The target is an NmrA-like domain-containing protein from Penicillium.

Target sequence: MGLADFMKGGEHEAAASEIMNMDISTELSAPLVAKHLVYQAAGGYDKVCEARGKPESIEKAQEMMSLFWTAFLAKFIENGVKIDNEAEVKSEAERLSKQVLIDSGEYQS

Starting minibinder: KMTIKELTIKILKEMKIELEEIIEKLEKILEKLKEGGDDDDEEAEEIEQMLEIAEILEFFLEAAMEQVEEEEEEEQ

A model of the two together, with the target as the first chain:
């Protein structure tokens, strides 16, 4: 059972489905964007762990996931996606990444 | 009229192409640095670290693309 499987049930998947159906002209809330970013990163975390083992610490795991979602966010903004508070997206994505890593049992709080 | 889903797919494909190009260039640079002998060891280590990061990103891109493809199949 990996991070992606943990996130497919319930509210995480529901939030990801909500944003995916929106028009790109819609102004998105920072929490919703952060949920999308972390959801898209979950499978990659699992693949890296499979190939290379788990990161040494939750901080390293968060850093690894941020490599992907930071680049993805930059592309979102480059393509004209409207976000109500761009600075908040990063803090929310960092918080959510930590939360799901703990809640999934990948790391202890 | 583009949806966030369609944009996500577009971005993942673009990132994959860009990353493959970056990896190719980094590998060529690394090859030349190793031909230069011990004087280039520190630079080669930096390039190897960049390649490691790029390989991690490839896993993320592959997984994200697979996830989007699975969701499209489930909608049918």
């Amino acid at each position: 059972m990996g991070l992606a499987d943990f996130m497919k049930g319930g509210e995480h998947e529901a939030a990801a489905s909500e944003i995916m159906n929106m028009d790109i002209s819609t102004e998105l809330s920072a929490p919703l964007v952060a949920k999308h970013l972390v959801y898209q990163a979950a499978g990659g975390y699992d693949k890296v762990c499979e190939a290379r083992g788990k990161p040494e610490s939750i901080e390293k795991a968060q850093e690894m996931m941020s490599l992907f979602w930071t680049a993805f966010l930059a592309k979102f903004i480059e393509n004209g996606v409207k976000i109500d508070n761009e600075a908040e997206v990063k803090s929310e994505a960092e918080r959510l990444s930590k939360q799901v890593l703990i809640d999934s049992g990948e790391y202890q709080s | 009229k583009m949806t966030i889903k369609e944009l996500t797919i577009k971005i993942l494909k673009e990132m994959k192409i860009e990353l493959e190009e970056i990896i190719e260039k980094l590998e060529k640079i690394l090859e030349k640095l190793k031909e230069g002998g011990d004087d280039d060891d520190e630079e080669a280590e930096e390039i190897e670290q960049m390649l490691e990061i790029a390989e991690i990103l490839e896993f993320f891109l592959e997984a994200a693309m697979e996830q989007v493809e699975e969701e499209e199949e489930e909608e049918q």

All the structures and changes in binding described here are predicted by computation, and none has been measured.

The first variant puts serine in place of Ile4 and isoleucine in place of Lys5, and it is predicted to bind much worse. In the parent sequence, Ile4 sits at the start of the binder's first helix, among the target's Ile19, Met20, Met22, Ile24 and Phe76, while Lys5 lies against Met20. The variant cannot be placed reliably on the target, so its contacts are unknown. A small polar serine is plausibly a poor match for such hydrophobic neighbors.

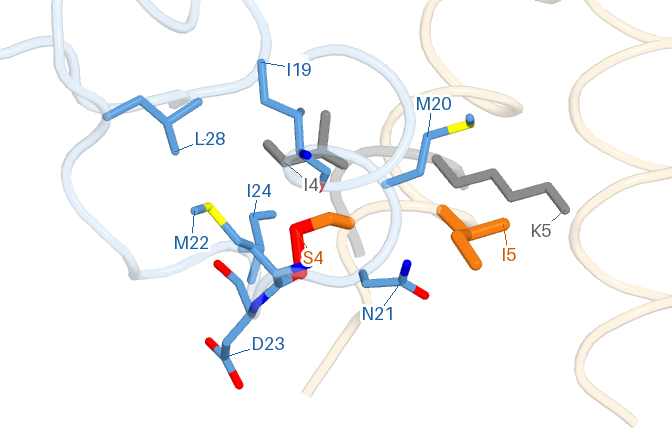
Serine for Ile4 and isoleucine for Lys5 near target Ile19, Met20, Met22 and Ile24, with old side chains gray, new ones orange and target residues blue. The close-ups each come from a single predicted structure, whose polar contacts are dashed; the text goes by what most predictions agree on, which may be fewer bonds.

With histidine in place of Phe60 and glutamine in place of Glu66, both in the second helix, predicted affinity falls sharply. Phe60 fills a largely hydrophobic pocket formed by target Ala41, Gly44, Tyr45, Val48, Met64, Met65 and Phe68. The more polar histidine lies instead by Gly43, Gly44 and Lys47, and neutral Gln66 gives up a salt bridge to target Lys47. Either loss could matter, though the vacated pocket seems the more serious.

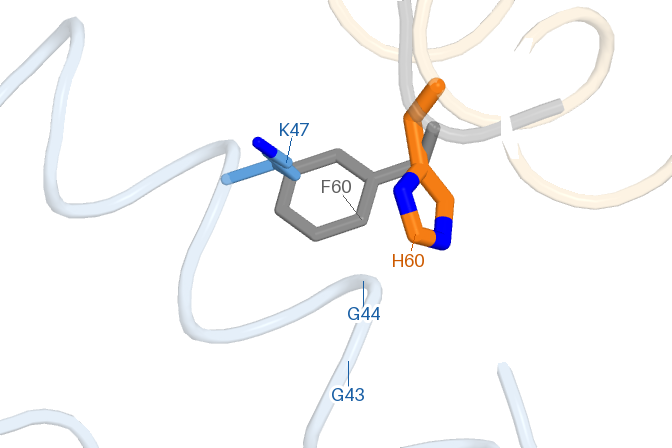
Histidine for Phe60 by target Gly43, Gly44 and Lys47, with the old binder laid onto the new pose.

Glutamine in place of Lys1, together with leucine in place of Ala64, gives a design predicted to bind far worse. Gln1 adds a backbone hydrogen bond to target Asp23, and Leu64 presses against target Gln40 and Phe68, which alanine only grazes. However, the binder's Leu12 and Met15 lose touch with Phe68. The bulkier leucine may be crowding its neighbors off the target.

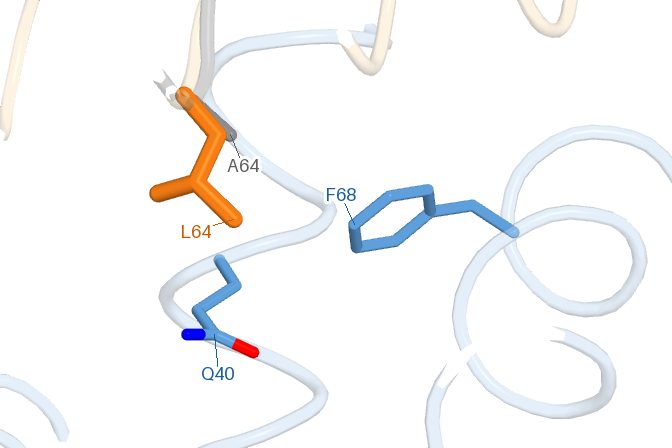
Leucine for Ala64 beside target Gln40 and Phe68.

Next come valine in place of Lys10 and methionine in place of Phe60, and predicted affinity drops steeply. Valine cannot make the lysine's hydrogen bond to target Asn79. Met60 still meets Ala41, Gly44, Met64 and Phe68 in the target's pocket, but misses Tyr45, Val48 and Met65. Methionine is hydrophobic, yet its slim, flexible chain probably fills this space less well than a ring.

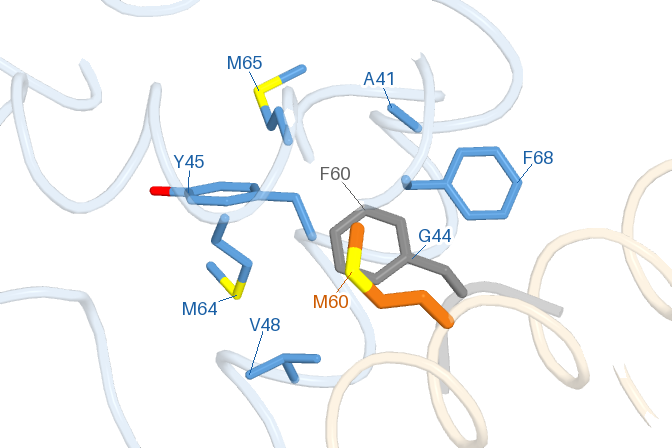
Methionine for Phe60 among target Ala41, Gly44, Tyr45, Val48, Met64, Met65 and Phe68.

A variant with methionine in place of Thr3 and serine in place of Leu7 is predicted to bind worse. Met3, just before the first helix, settles along the target's loop at Asn21, Met22 and Asp23, where threonine makes little contact. Leu7 covers target Ile24, Phe76 and Asn79, but serine loses Phe76 and only skims the others. The new loop contact apparently cannot make up for the lost hydrophobic burial.

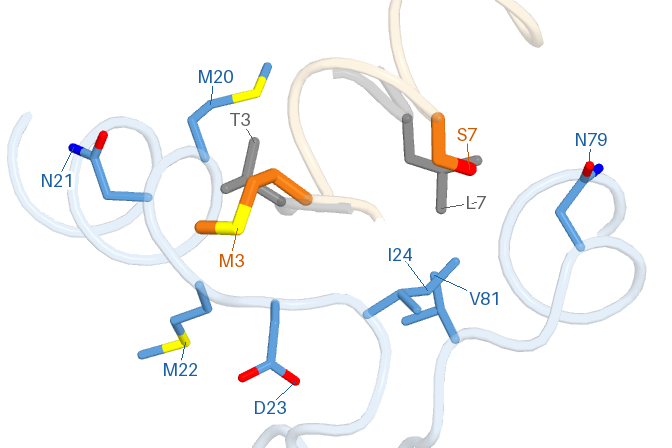
Methionine for Thr3 and serine for Leu7 near target Asn21, Met22, Asp23, Ile24 and Asn79.

Valine in place of Ile11 and leucine in place of Phe59 leave predicted affinity about level. Val11 keeps the isoleucine's partners, target Phe72, Lys75 and Phe76. Leu59 retains target Lys47 and Val48 while letting go of Ala51. Both positions seem to accept a somewhat smaller hydrophobic residue, but with no clear gain the starting design remains the parent sequence.

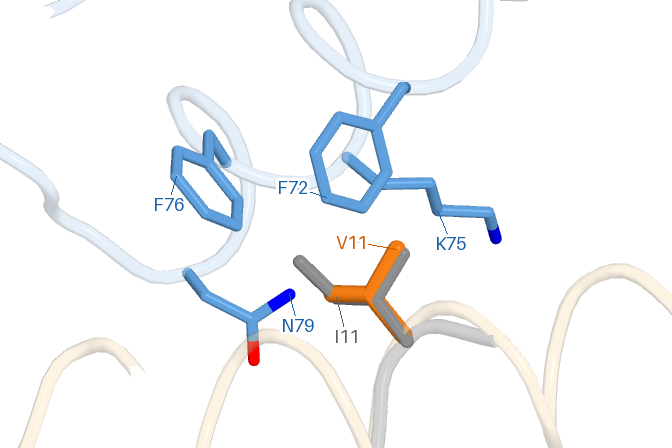
Valine for Ile11 beside target Phe72, Lys75, Phe76 and Asn79.

With tyrosine in place of Phe59 and glutamine in place of Glu62, the design is predicted to bind about as well as the parent sequence. Tyrosine rests on target Lys47, Val48 and Ala51 just as phenylalanine does, so there appears to be room for its hydroxyl. Gln62 draws back from Lys47, suggesting that the glutamate's contact there is not essential.

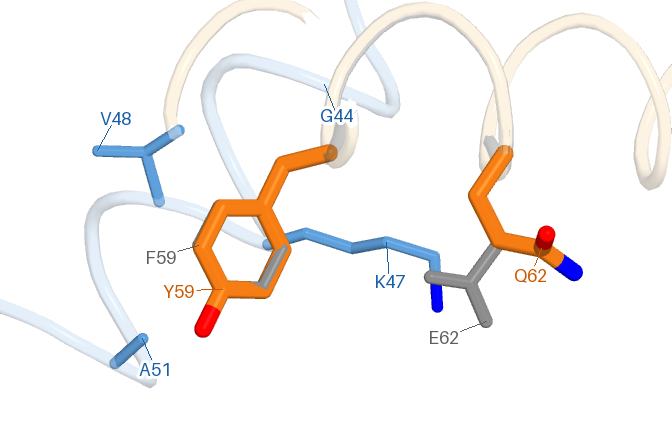
Tyrosine for Phe59 and glutamine for Glu62 near target Gly44, Lys47, Val48 and Ala51.

Predicted affinity falls with phenylalanine in place of Leu7 and glycine in place of Glu14. Phe7 keeps the leucine's partners and also reaches target Val81, but the binder's Lys10 loses its hydrogen bond to Asn79, and Ile11 parts from Phe76. Glu14 has only a faint contact with target Lys75 to lose, although glycine tends to destabilize a helix. Crowding by the ring and a looser helix are both possible causes.

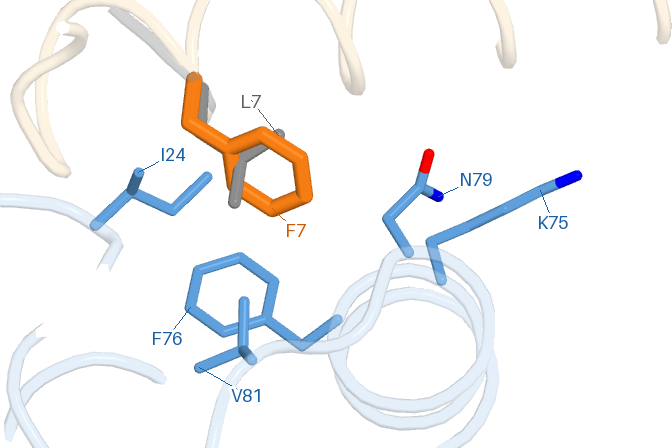
Phenylalanine for Leu7 among target Ile24, Lys75, Phe76, Asn79 and Val81.

Alanine in place of Glu62 and glycine in place of Ala63 produce a variant predicted to bind much worse. Ala62 no longer reaches target Lys47, and Gly63 keeps only a trace of the alanine's contact with target Gly43 and Lys47. Since glutamine is tolerated at position 62, suspicion leans toward the glycine, which removes a close-fitting methyl group and may weaken the second helix.

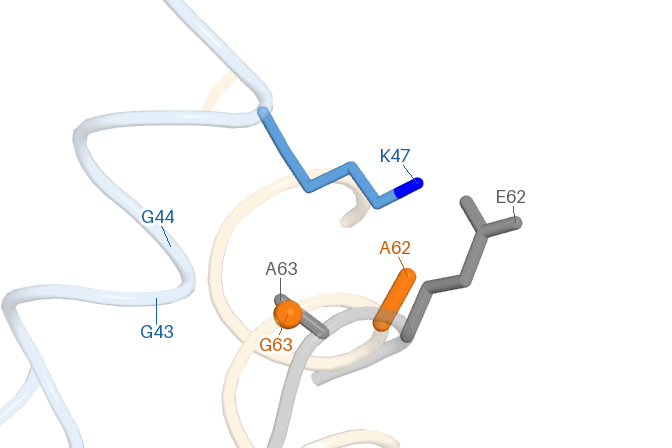
Glycine for Ala63 and alanine for Glu62 facing target Gly43, Gly44 and Lys47.

The next variant has phenylalanine in place of Ile4 and isoleucine in place of Lys5, and it is predicted to bind better. Phe4 keeps the backbone hydrogen bond to target Met22 and, while easing away from Met20, extends to Asp23, Leu28 and Val81. Ile5 holds Met20 much as lysine does. The first variant also carries Ile5, so the wide gap between the two comes from position 4, where a large hydrophobic group seems to suit the pocket. Ile5 may still contribute to the gain, and both substitutions enter the parent sequence.

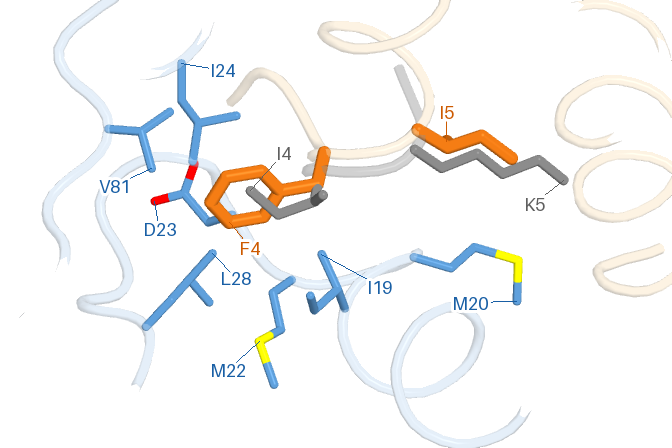
Phenylalanine for Ile4 and isoleucine for Lys5 near target Ile19, Met20, Met22, Asp23, Ile24, Leu28 and Val81.

Against this new parent sequence, valine in place of Lys10 and aspartate in place of Leu57 make little difference to predicted affinity. The hydrogen bond to target Asn79 disappears, and Asp57 keeps target Leu67 but loses Phe68. Neither lost contact looks essential. This also points to Met60 as the likelier cause of the earlier drop seen with Val10.

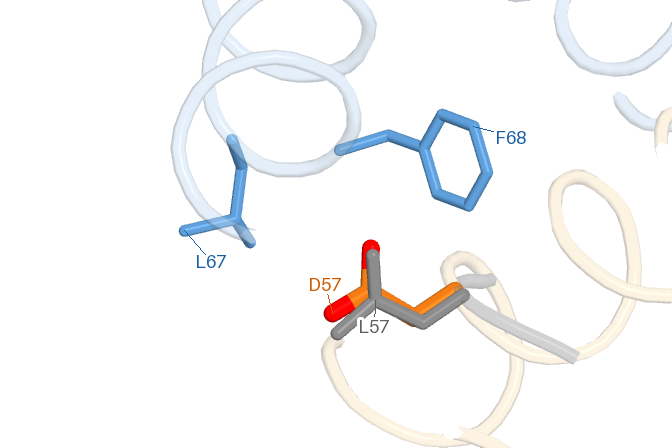
Aspartate for Leu57 near target Leu67 and Phe68.

Predicted affinity also holds steady with tryptophan in place of Glu52 and isoleucine in place of Glu75. Trp52 lies against target Arg52 without the glutamate's salt bridge, and Ile75 trades a hydrogen bond to target Asn21 for simple contact. These polar interactions lie at the edges of the interface, where competition from water may limit their worth.

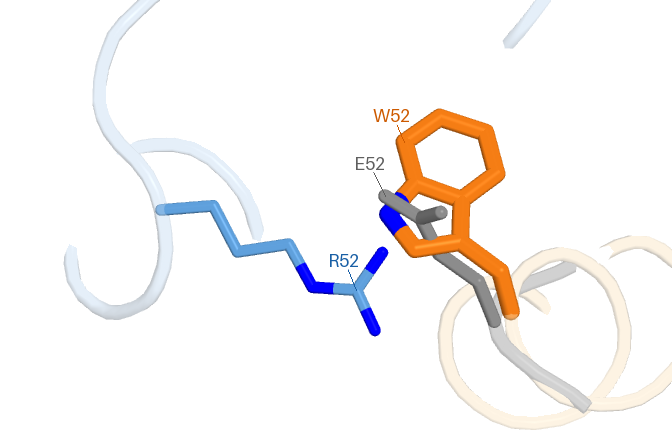
Tryptophan for Glu52 beside target Arg52.

Combining phenylalanine in place of Leu7 with arginine in place of Lys10 gives a design predicted to bind worse. Phe7 again adds target Val81 to the leucine's contacts, while Arg10 fails to keep the hydrogen bond to Asn79. Losing that bond costs little in the variant with Val10 and Asp57, so the ring, common to both setbacks involving Phe7, is the likelier cause. Reaching more of the target need not mean fitting it better.

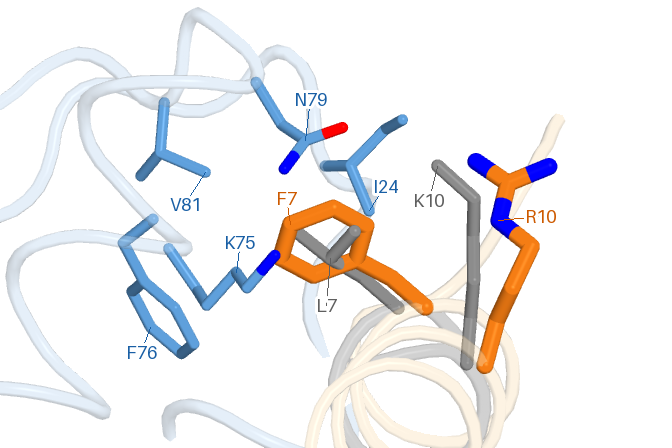
Phenylalanine for Leu7 and arginine for Lys10 near target Ile24, Lys75, Phe76, Asn79 and Val81.

Serine in place of Ala64 and glutamine in place of Glu70 leave predicted affinity essentially unchanged. In the current parent sequence, Ala64 rests against target Phe68, whereas serine only brushes Phe68 and Gln40. Gln70 loses an already marginal contact with target Lys8. Serine is close to alanine in size, which may be why it is accepted.

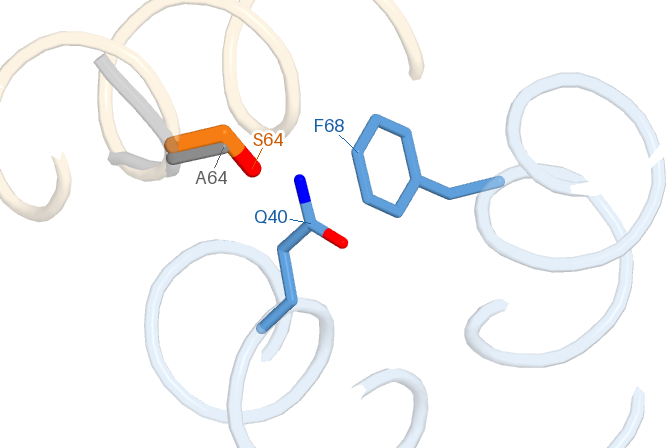
Serine for Ala64 beside target Gln40 and Phe68.

With methionine in place of Ile5 and serine in place of Thr8, the binder is predicted to bind about equally well. Met5 preserves both the contact and the backbone hydrogen bond with target Met20. Ser8 stays against target Phe72 and also meets Met20. A backbone bond needs no particular side chain, which may help explain the tolerance at position 5.

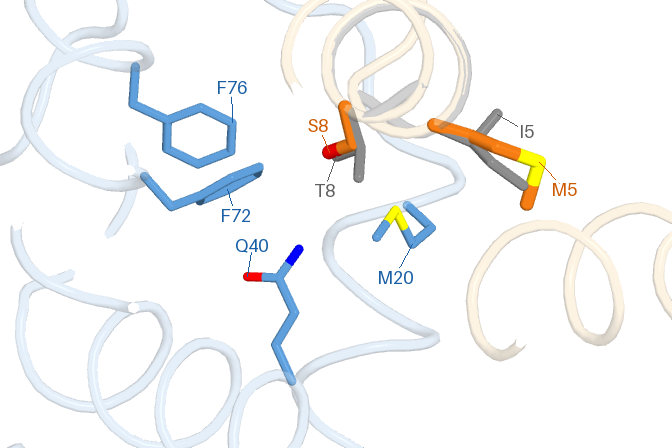
Serine for Thr8 and methionine for Ile5 near target Met20, Gln40, Phe72 and Phe76.

Leucine in place of both Phe59 and Ala64 brings a large fall in predicted affinity. Leu59 retains target Lys47, Val48 and Ala51. Leu64 meets target Gln40 and Phe72 instead of Phe68, while the binder's Leu12 loses Phe68 and Met15 loses Phe72. Because Leu59 is tolerated in an earlier variant, bulk at position 64 is the more probable cause.

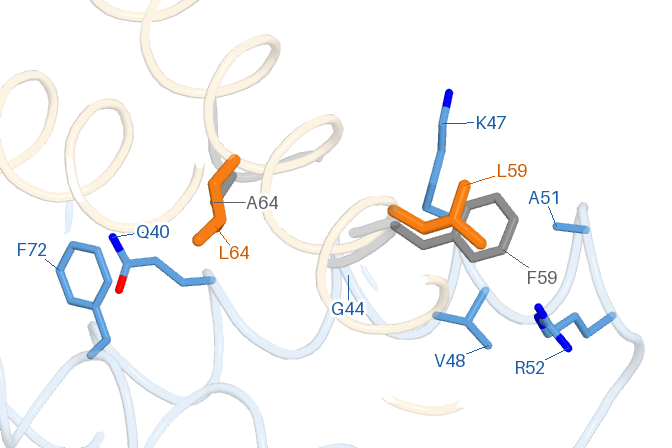
Leucine for Phe59 and for Ala64 near target Gln40, Lys47, Val48, Ala51 and Phe72.

A variant with methionine in place of Leu61 and valine in place of Ala64 is predicted to bind far worse. Met61 keeps little of the leucine's contact with target Phe68, while Val64 lodges against Gln40 and Phe68. Even valine may be too big here, and its branched side chain is less suited to a helix than alanine's, though Met61 could share the blame.

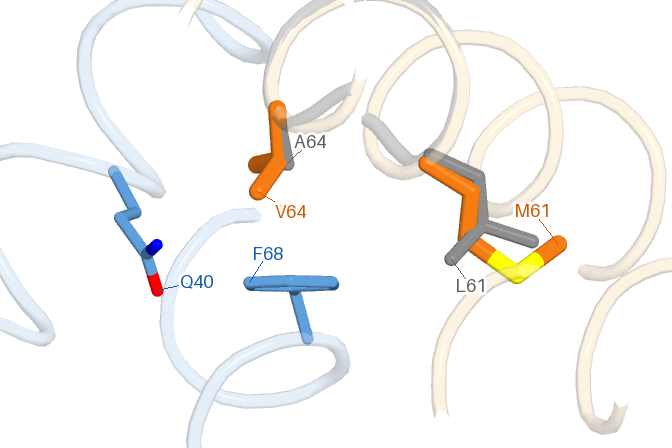
Valine for Ala64 and methionine for Leu61 near target Gln40 and Phe68.

When phenylalanine in place of Ile5 accompanies leucine in place of Ala64, predicted affinity falls a long way. Phe5 keeps the same interactions with target Met20. Leu64 loses Phe68 and scarcely reaches Gln40, and the binder's Leu12, Ile56 and Phe59 each lose a hydrophobic partner. Every variant with Leu64 fares badly whatever accompanies it, suggesting that this side chain stops the helices from seating properly.

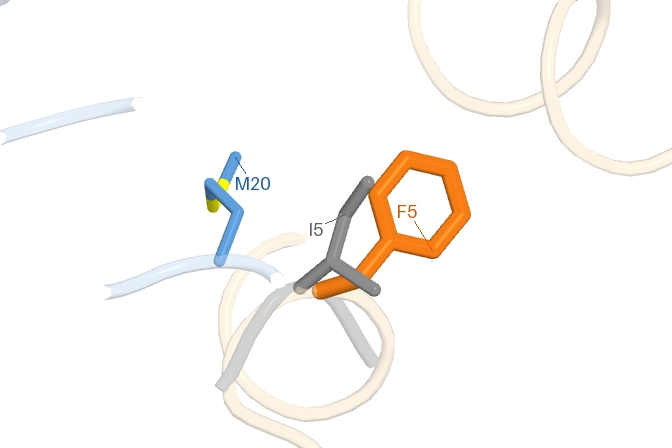
Phenylalanine for Ile5 beside target Met20.

With serine in place of Lys1 and phenylalanine in place of Glu71, predicted affinity rises. Ser1, like the lysine, hardly engages target Asp23. Glu71, late in the second helix, only skirts target Ala16, Met20 and Tyr39, whereas Phe71 sits firmly against them and against Ser17. Covering this mostly nonpolar patch with a ring probably explains the gain, although the substitutions are not tested apart. Both are kept.

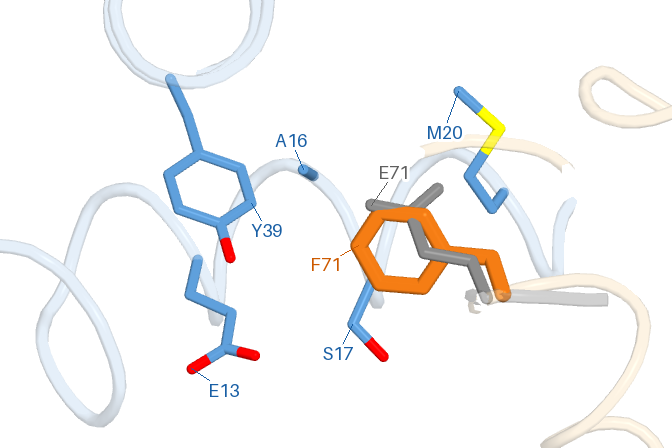
Phenylalanine for Glu71 among target Glu13, Ala16, Ser17, Met20 and Tyr39.

This variant is the best overall. It carries Ser1, Phe4, Ile5 and Phe71, has a confidently modelled interface, and is predicted to bind better than the starting design.

Final sequence: SMTFIELTIKILKEMKIELEEIIEKLEKILEKLKEGGDDDDEEAEEIEQMLEIAEILEFFLEAAMEQVEEFEEEEQ

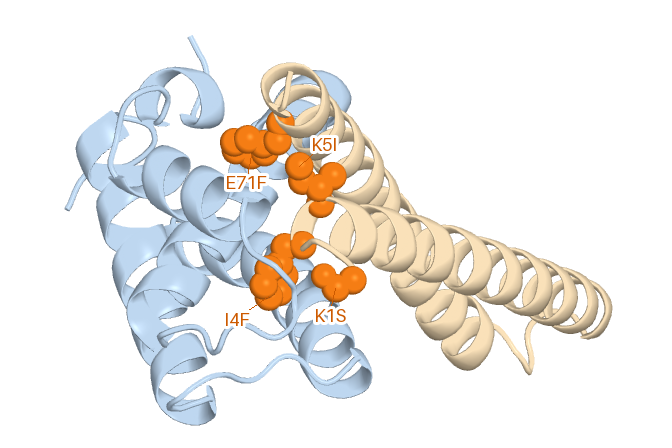
The final complex, with the target pale blue, the binder pale orange and the side chains that differ from the start as orange spheres.

The predictions favor a binder with aromatic rings at well-separated hydrophobic sites. Phe4 fills the pocket by target Ile19, Ile24, Leu28, Phe76 and Val81, Phe60 occupies the one by target Tyr45, Val48, Met64, Met65 and Phe68, and Phe71 covers target Ala16, Met20 and Tyr39. Between them, the models favor medium-sized hydrophobic residues, with leucine at binder position 7 and isoleucine or valine at 11. Where the second helix runs close to the target, they favor small side chains, with alanine at 63 and alanine or serine at 64.

There is more freedom at binder positions 5, 10, 52, 57, 59, 70 and 75, and several peripheral polar contacts can be given up with little predicted cost. The substitutions to avoid, each judged from variants with a second change, are serine at 4, serine or phenylalanine at 7, histidine or methionine at 60, glycine at 63 and, most consistently, anything as large as valine or leucine at 64.